Binder swaps against a Metanogen output domain-containing protein

The target was a Metanogen output domain-containing protein: MTEIKDSELPNNPVEAQGMLIKAFYMKFGKDALPLIREICGKQGRALGLKIKKKLPDTKLTTVAKAFAQTYDPSEVKIVSLSEDQFRIRGTACPFGLENTSRELCEAVMEIDCEYFRAAVSDKINLTITSTIAAGDSYCEASYMIGEEKKK

The starting minibinder was: NKKFNFYVAIFNIAAKEFKELFPKVSPYLDDDIKKLFESMFKLLQDDFDDVIKKYEDSDDDEDIIDELVDKLVILISFLEFIINLLEFVKKRN

All structures and binding effects described here were computed, not measured.

The first variant, Leu85Phe + Arg92Lys, had a predicted grip on the target about as tight as before. Both swaps lay in the binder's third helix. Phe85 kept the leucine's contact with target Phe24 and reached Phe28 as well, while Lys92 lost the arginine's packing on Phe28 and its salt bridge to target Asp31. Gain and loss may have cancelled, and the starting design remained the incumbent.

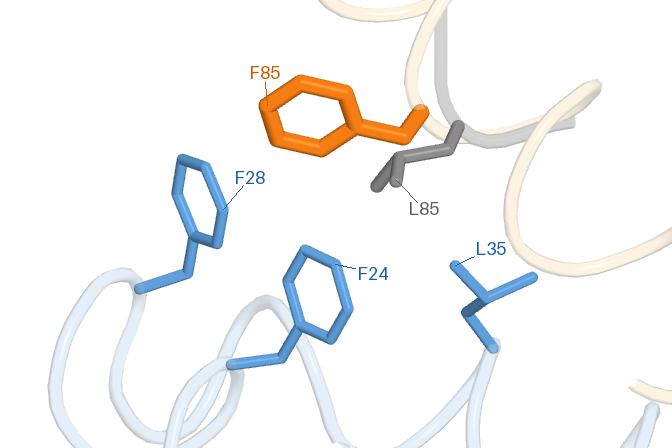
Leu85Phe beside target Phe24, Phe28 and Leu35, with the old side chain gray, the new one orange and target residues blue. Dashes in these pictures mark polar contacts in a single prediction; some don't hold up in repeat predictions, and the text doesn't count them.

The Met40Phe + Ile52Leu change, in the second helix, seemed to hurt predicted binding and was dropped. Met40 had rested on target Ala16, and the phenylalanine added Pro13 and Leu20, while position 52 made no steady contact either way. The extra contacts do not explain the loss, though a rigid ring may fit less comfortably here than a flexible methionine.

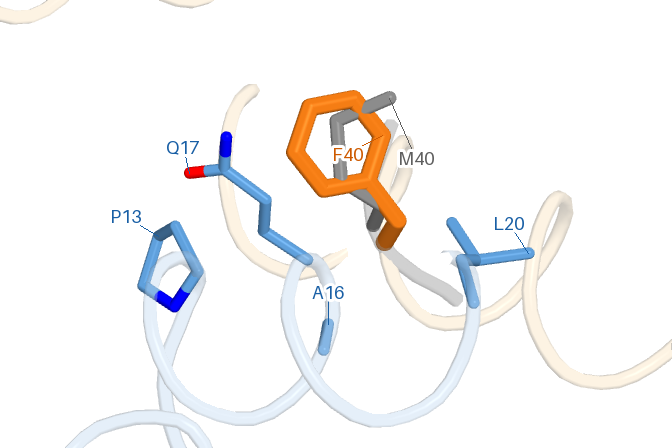
Met40Phe with target Pro13, Ala16, Gln17 and Leu20.

According to the structural model, Ser39Ala + Glu80Gln decreased binding, so neither was kept. Ala39 sat on target Pro10 as the serine had, and position 80 still only grazed target Ile39 and Lys42. Removing a negative charge near that lysine may have cost something, as may the loss of a salt bridge between binder Lys35 and target Asp6.

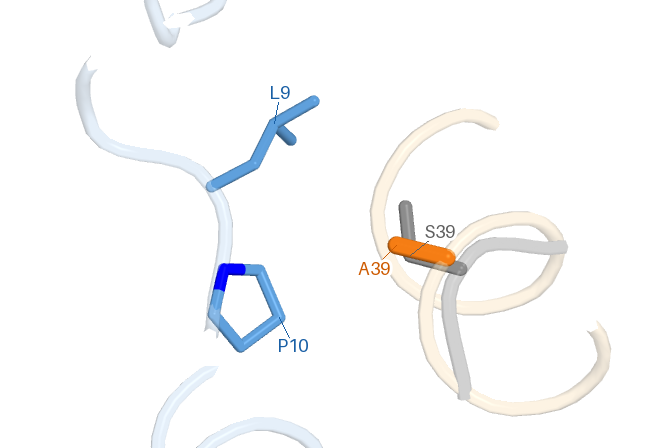
Ser39Ala next to target Leu9 and Pro10.

Leu43Ile + Val73Gln was a probable improvement, and a large one, and became the incumbent. Ile43, in the second helix, covered the same target loop stretch as the leucine, Pro10 to Pro13. In the third helix, Val73 had packed against target Gln43, Ala46 and Leu47, whereas the longer, polar glutamine only brushed Lys50. Elsewhere, binder Phe37 gained target Phe24, Met40 gained Gln17, and Asp70 formed a salt bridge with Lys54, although Lys35 and Asp66 of the binder lost contacts. This suggests that the helices settled differently on the target, but neither swap can be credited alone.

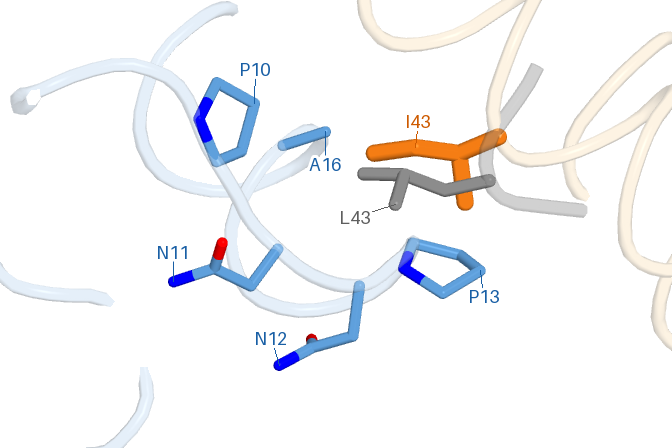
Leu43Ile against target Pro10, Asn11, Asn12, Pro13 and Ala16.

Predicted binding after Phe37Asn + Phe88Leu deteriorated sharply, and the incumbent stood. Phe37 had lain on target Leu20 and Phe24, and asparagine kept only Leu20. Phe88, near the end of the third helix, had spanned target Phe24, Phe28, Ala32 and Leu35, and leucine held just the two rings. Both swaps took aromatic surface away from a largely hydrophobic patch, the likely cause.

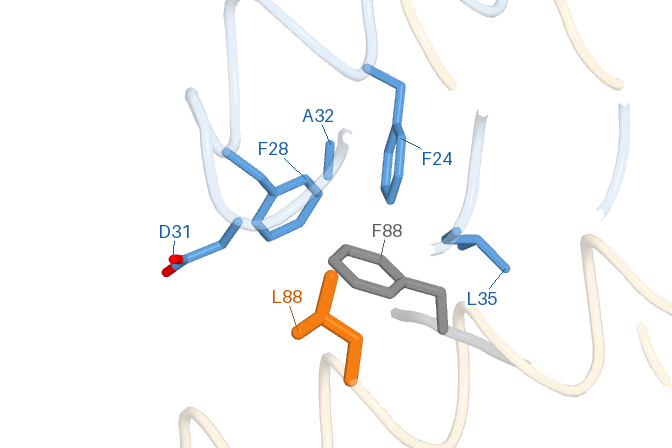
Phe88Leu among target Phe24, Phe28, Asp31, Ala32 and Leu35.

The affinity expected from Ile33Tyr + Met40Ile trailed the incumbent's by a wide margin. Ile33 had packed on target Ala23, and Met40 on Ala16, Gln17 and Leu20. The variant could not be placed reliably on the target, so its contacts are unknown. A bulky tyrosine and a beta-branched isoleucine could each have crowded the second helix's binding face.

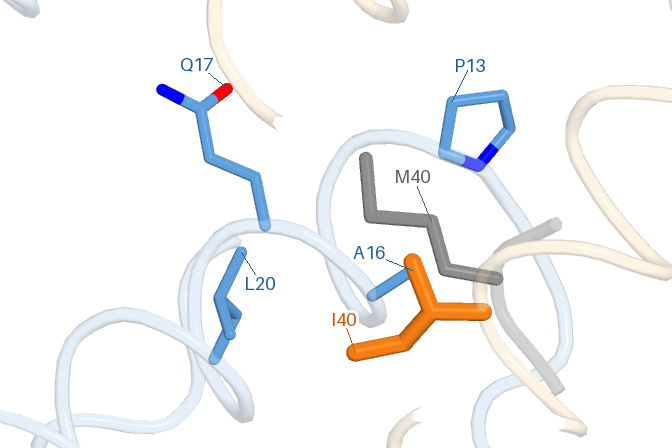
Met40Ile with target Pro13, Ala16, Gln17 and Leu20.

The Ser39Trp + Arg92Lys variant's modelled grip was far looser than the incumbent's, with no dependable binding arrangement. Ser39 had been tucked against target Pro10, and Arg92 had rested on Phe28. Since Lys92 had been tolerated in the first variant, suspicion falls on the tryptophan, which was probably too large for the space beside the target's loop.

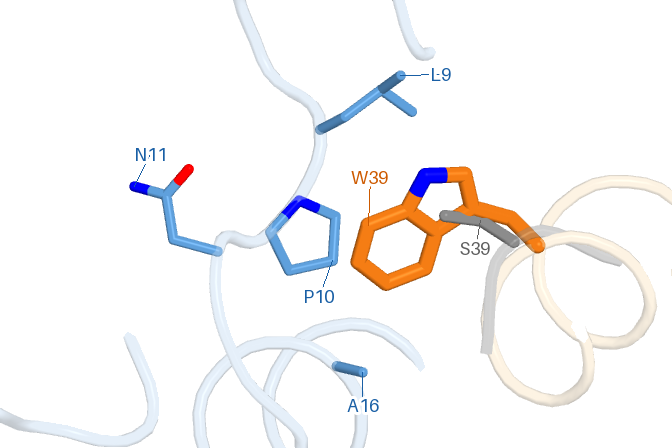
Ser39Trp near target Leu9, Pro10, Asn11 and Ala16.

The Phe78Leu + Phe81His change appeared to hurt badly in the prediction. In the middle of the third helix, Phe78 had covered target Pro13, Val14 and Gln17, and leucine made only glancing contacts. Phe81 had packed on target Gln17, Ile21 and Ile39, whereas the smaller, more polar histidine kept Ile39 and picked up Gln43. Binder Met40, Leu44 and Asn84 also lost contacts, as though the two phenylalanines had helped seat their neighbours.

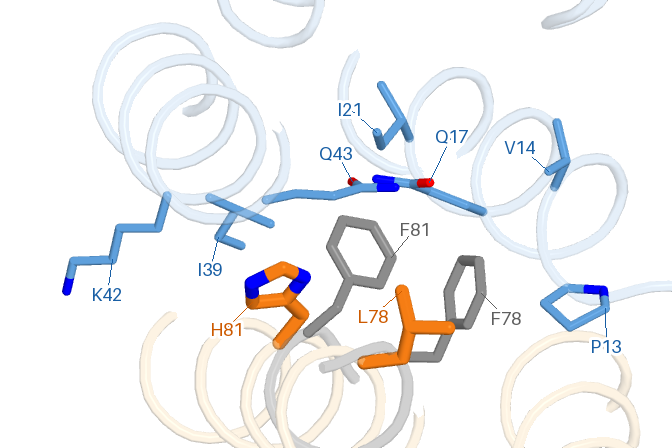
Phe78Leu and Phe81His with target Pro13, Val14, Gln17, Ile21, Ile39, Lys42 and Gln43.

In the model, Met40Ile + Gln73Met decreased binding, and the incumbent was retained. Ile40 touched only target Ala16, giving up the methionine's reach to Gln17 and Leu20, while Met73 skimmed Lys50 much as the glutamine had. Branching close to the backbone may suit position 40 poorly, but removing the polar amide beside a lysine could also have contributed.

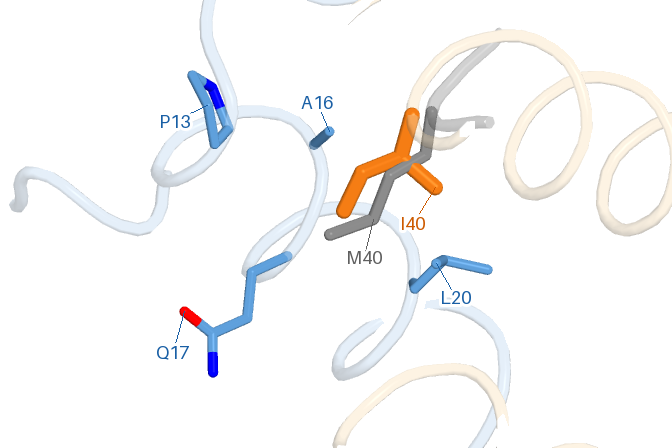
Met40Ile facing target Pro13, Ala16, Gln17 and Leu20.

Phe37Ile + Phe88Leu was a probable impairment, and a severe one. Ile37 kept target Leu20 but lost Phe24, and Leu88 this time retained only Leu35. Keeping position 37 hydrophobic thus did not rescue the pair. The rings' reach seems to matter, although both variants at position 37 carried Leu88, so the blame cannot be divided.

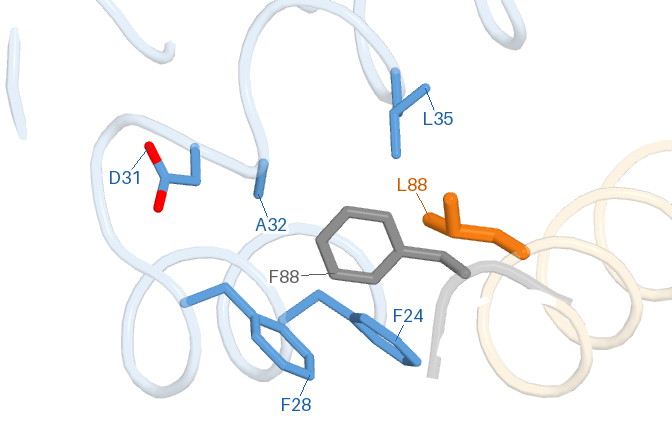
Phe88Leu with target Phe24, Phe28, Asp31, Ala32 and Leu35.

Computed binding after Leu85Ile + Arg92Glu fell steeply. Leu85 had nestled among target Leu20, Phe24, Leu35 and Ile39, and its isomer reached only Ile39. Glu92 lost the arginine's contact with target Phe28 and brought a negative charge to the neighbourhood of Asp31, which may have repelled it. Binder Phe37 and Val89 also came away from target Phe24, suggesting that this whole end of the interface had loosened.

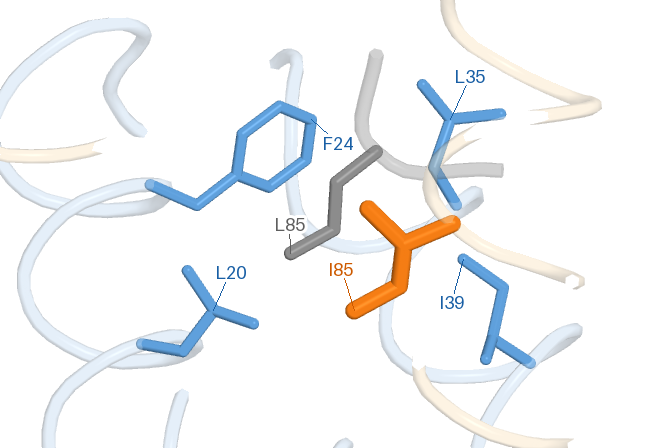
Leu85Ile among target Leu20, Phe24, Leu35 and Ile39.

The predicted affinity of Leu36Phe + Phe88Tyr lagged far behind the incumbent's, and no reliable complex emerged. Leu36, in the second helix, had fitted against target Ile4, Met19 and Leu20, and Phe88 against the patch around Phe24 and Phe28. Either site may have been too snug for a larger residue, and burying a tyrosine hydroxyl is costly without a hydrogen-bond partner.

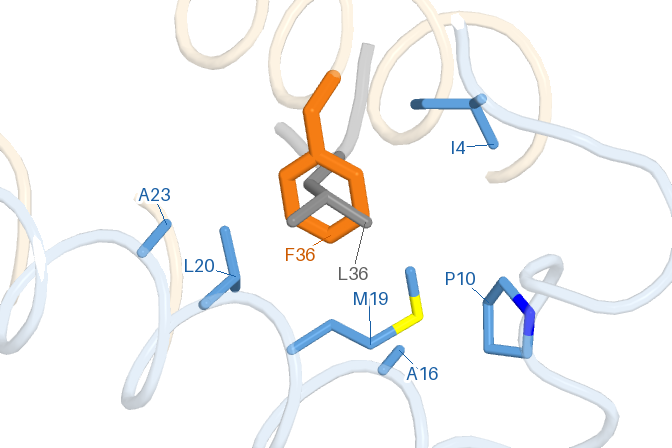
Leu36Phe with target Ile4, Pro10, Ala16, Met19, Leu20 and Ala23.

The Glu38Arg + Ile82Met variant's predicted grip was tighter than before, and it became the incumbent. Position 38, in the second helix, made no steady target contact with either charge, and position 82, in the third, just grazed target Leu20 both times. Binder Leu85 even lost its contact with target Ile39. The contacts do not account for this gain, and an effect on charge balance or packing within the binder is only a guess.

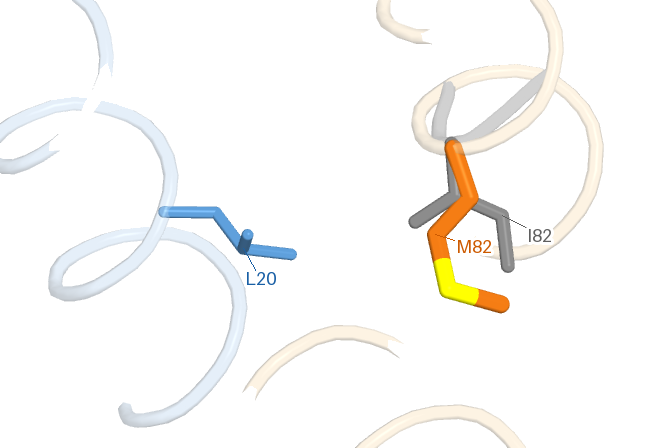
Ile82Met beside target Leu20.

The Asp32Asn + Asn84Gly change seemed to do nothing overall to predicted binding and was not kept. At the start of the second helix, Asp32 had hydrogen-bonded to the backbone of target Glu3 and Ile4, and asparagine bonded to that of Thr2 and Ile4. Gly84 gave up firm packing on target Ile39, which binder Leu85 regained. Binder Ser77 gained a hydrogen bond to target Gln43, while Gln73 lost one to Lys50 and Asp30 lost its salt bridge to Lys27.

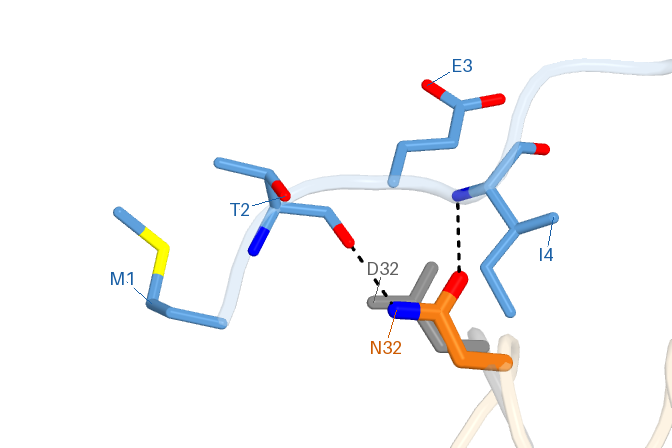
Asp32Asn alongside target Met1, Thr2, Glu3 and Ile4.

According to the model, Asp30Glu + Glu80Asp greatly decreased binding, leaving no trustworthy placement on the target. Asp30, in the loop before the second helix, had paired with target Lys27, while Glu80 had no steady contact. Both charges were preserved, and the contacts offer little explanation. Aspartate often caps a helix and is less favourable than glutamate within one, so the binder's own structure may have suffered.

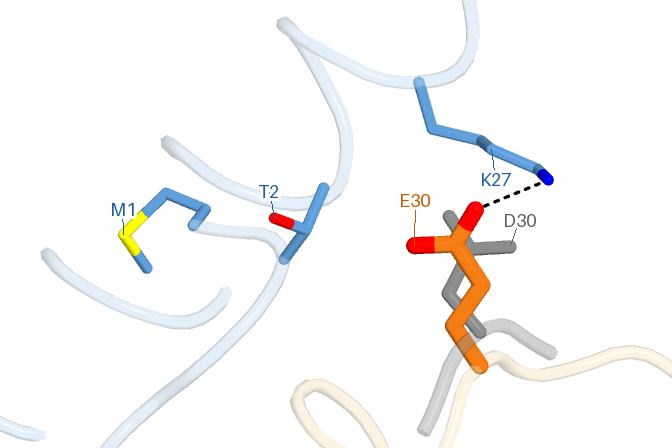
Asp30Glu near target Met1, Thr2 and Lys27.

Asp32Asn + Lys91Ala was a probable wash, leaving the incumbent in place. Asn32 again bonded to the backbone of target Thr2 and Ile4, and position 91, at the tail of the third helix, had no steady contact before or after. The bridge from binder Asp30 to target Lys27 vanished again, apparently at little net cost.

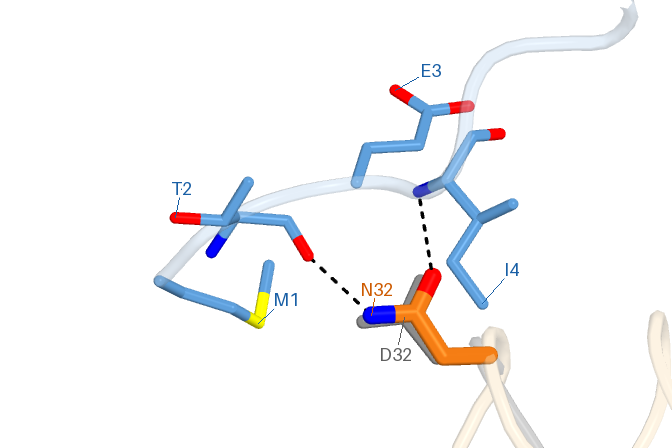
Asp32Asn with target Met1, Thr2, Glu3 and Ile4.

Modelled binding after Ile13Lys + Asp32Asn remained comparable, and neither swap was adopted. Position 13, in the binder's first helix, made no lasting target contact as either residue. Asn32 repeated its backbone bonds and added packing on target Met1, while binder Asp30 once more let go of Lys27. Hydrogen bonding, more than charge, seemed to be what position 32 supplied.

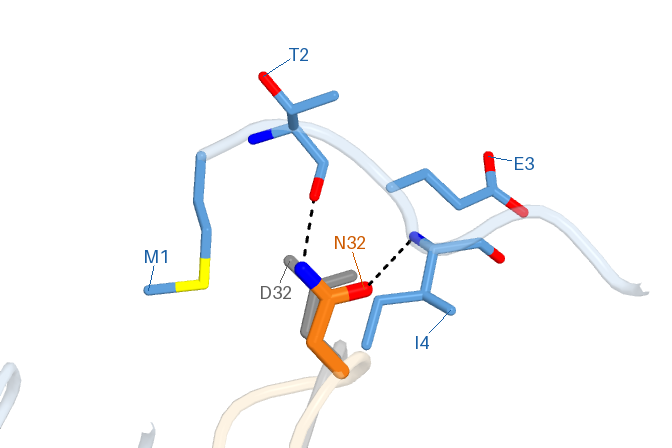
Asp32Asn against target Met1, Thr2, Glu3 and Ile4.

The affinity predicted for Asp32Asn + Met40Ala roughly equalled the incumbent's. Asn32 made the same backbone bonds, and the bridge to target Lys27 was again absent. Ala40 gave up the methionine's packing on target Ala16 and Gln17, but binder Phe78 gained Ala16 and Met82 gained Leu20, despite small losses at target Pro13 and Val14. Neighbours could apparently cover for a small residue here, whereas a ring or a branch may have got in their way.

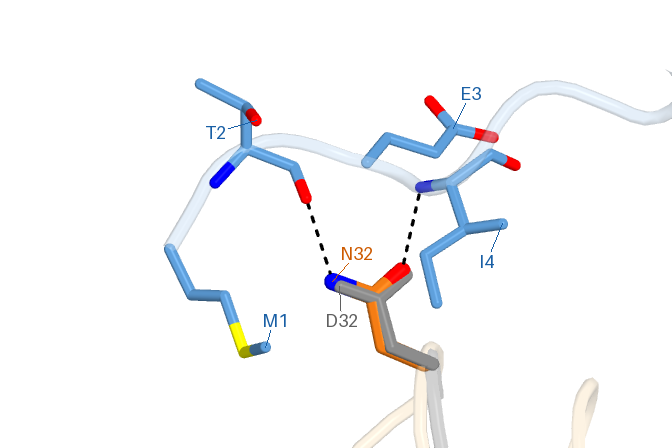
Asp32Asn next to target Met1, Thr2, Glu3 and Ile4.

The best design overall therefore carried Leu43Ile + Val73Gln + Glu38Arg + Ile82Met. It was predicted to bind far better than the start, with a confidently modelled interface.

Its sequence was: NKKFNFYVAIFNIAAKEFKELFPKVSPYLDDDIKKLFRSMFKILQDDFDDVIKKYEDSDDDEDIIDELVDKLQILISFLEFMINLLEFVKKRN

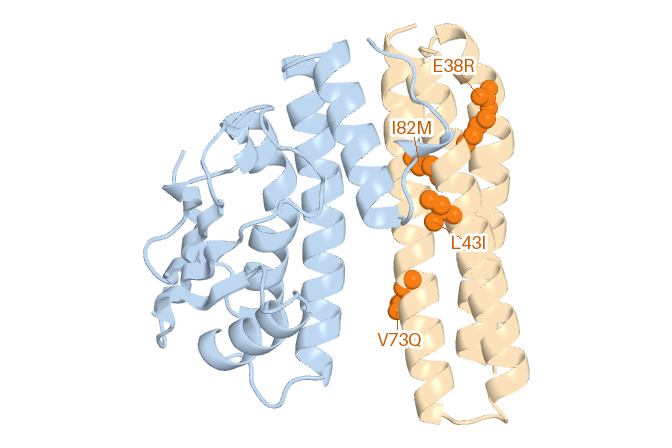
The final complex, with the target pale blue, the binder pale orange and side chains that differ from the start as orange spheres.

For this target, the predictions favor a hydrophobic face built from the binder's second and third helices. Phenylalanines at 78 and 81 cover the target from Pro13 to Ile21, while those at 37 and 88, with Leu85 and Val89, engage the patch around Leu20, Phe24, Phe28 and Leu35. Binder Ile33 and Leu36 supply aliphatic packing, and Ile43 and a small Ser39 lie against the target's Pro10 loop. Position 40 appears to accept methionine or alanine. Around the rim, the favored design has a backbone hydrogen-bonding residue at 32, Asp70 and Gln73 facing target Lys50, and Arg92 near Asp31. Arg38 and Met82 are worth keeping together, though their benefit is unexplained.

The predictions argue against shrinking the four phenylalanines, adding bulky aromatics at 33, 36, 39 or 40, placing isoleucine at 40 or 85, putting an acid at 92, or assuming that like-charged swaps at 30 and 80 are harmless. Because the swaps came in pairs, each of these warnings is firmer for the combination tried than for any single residue.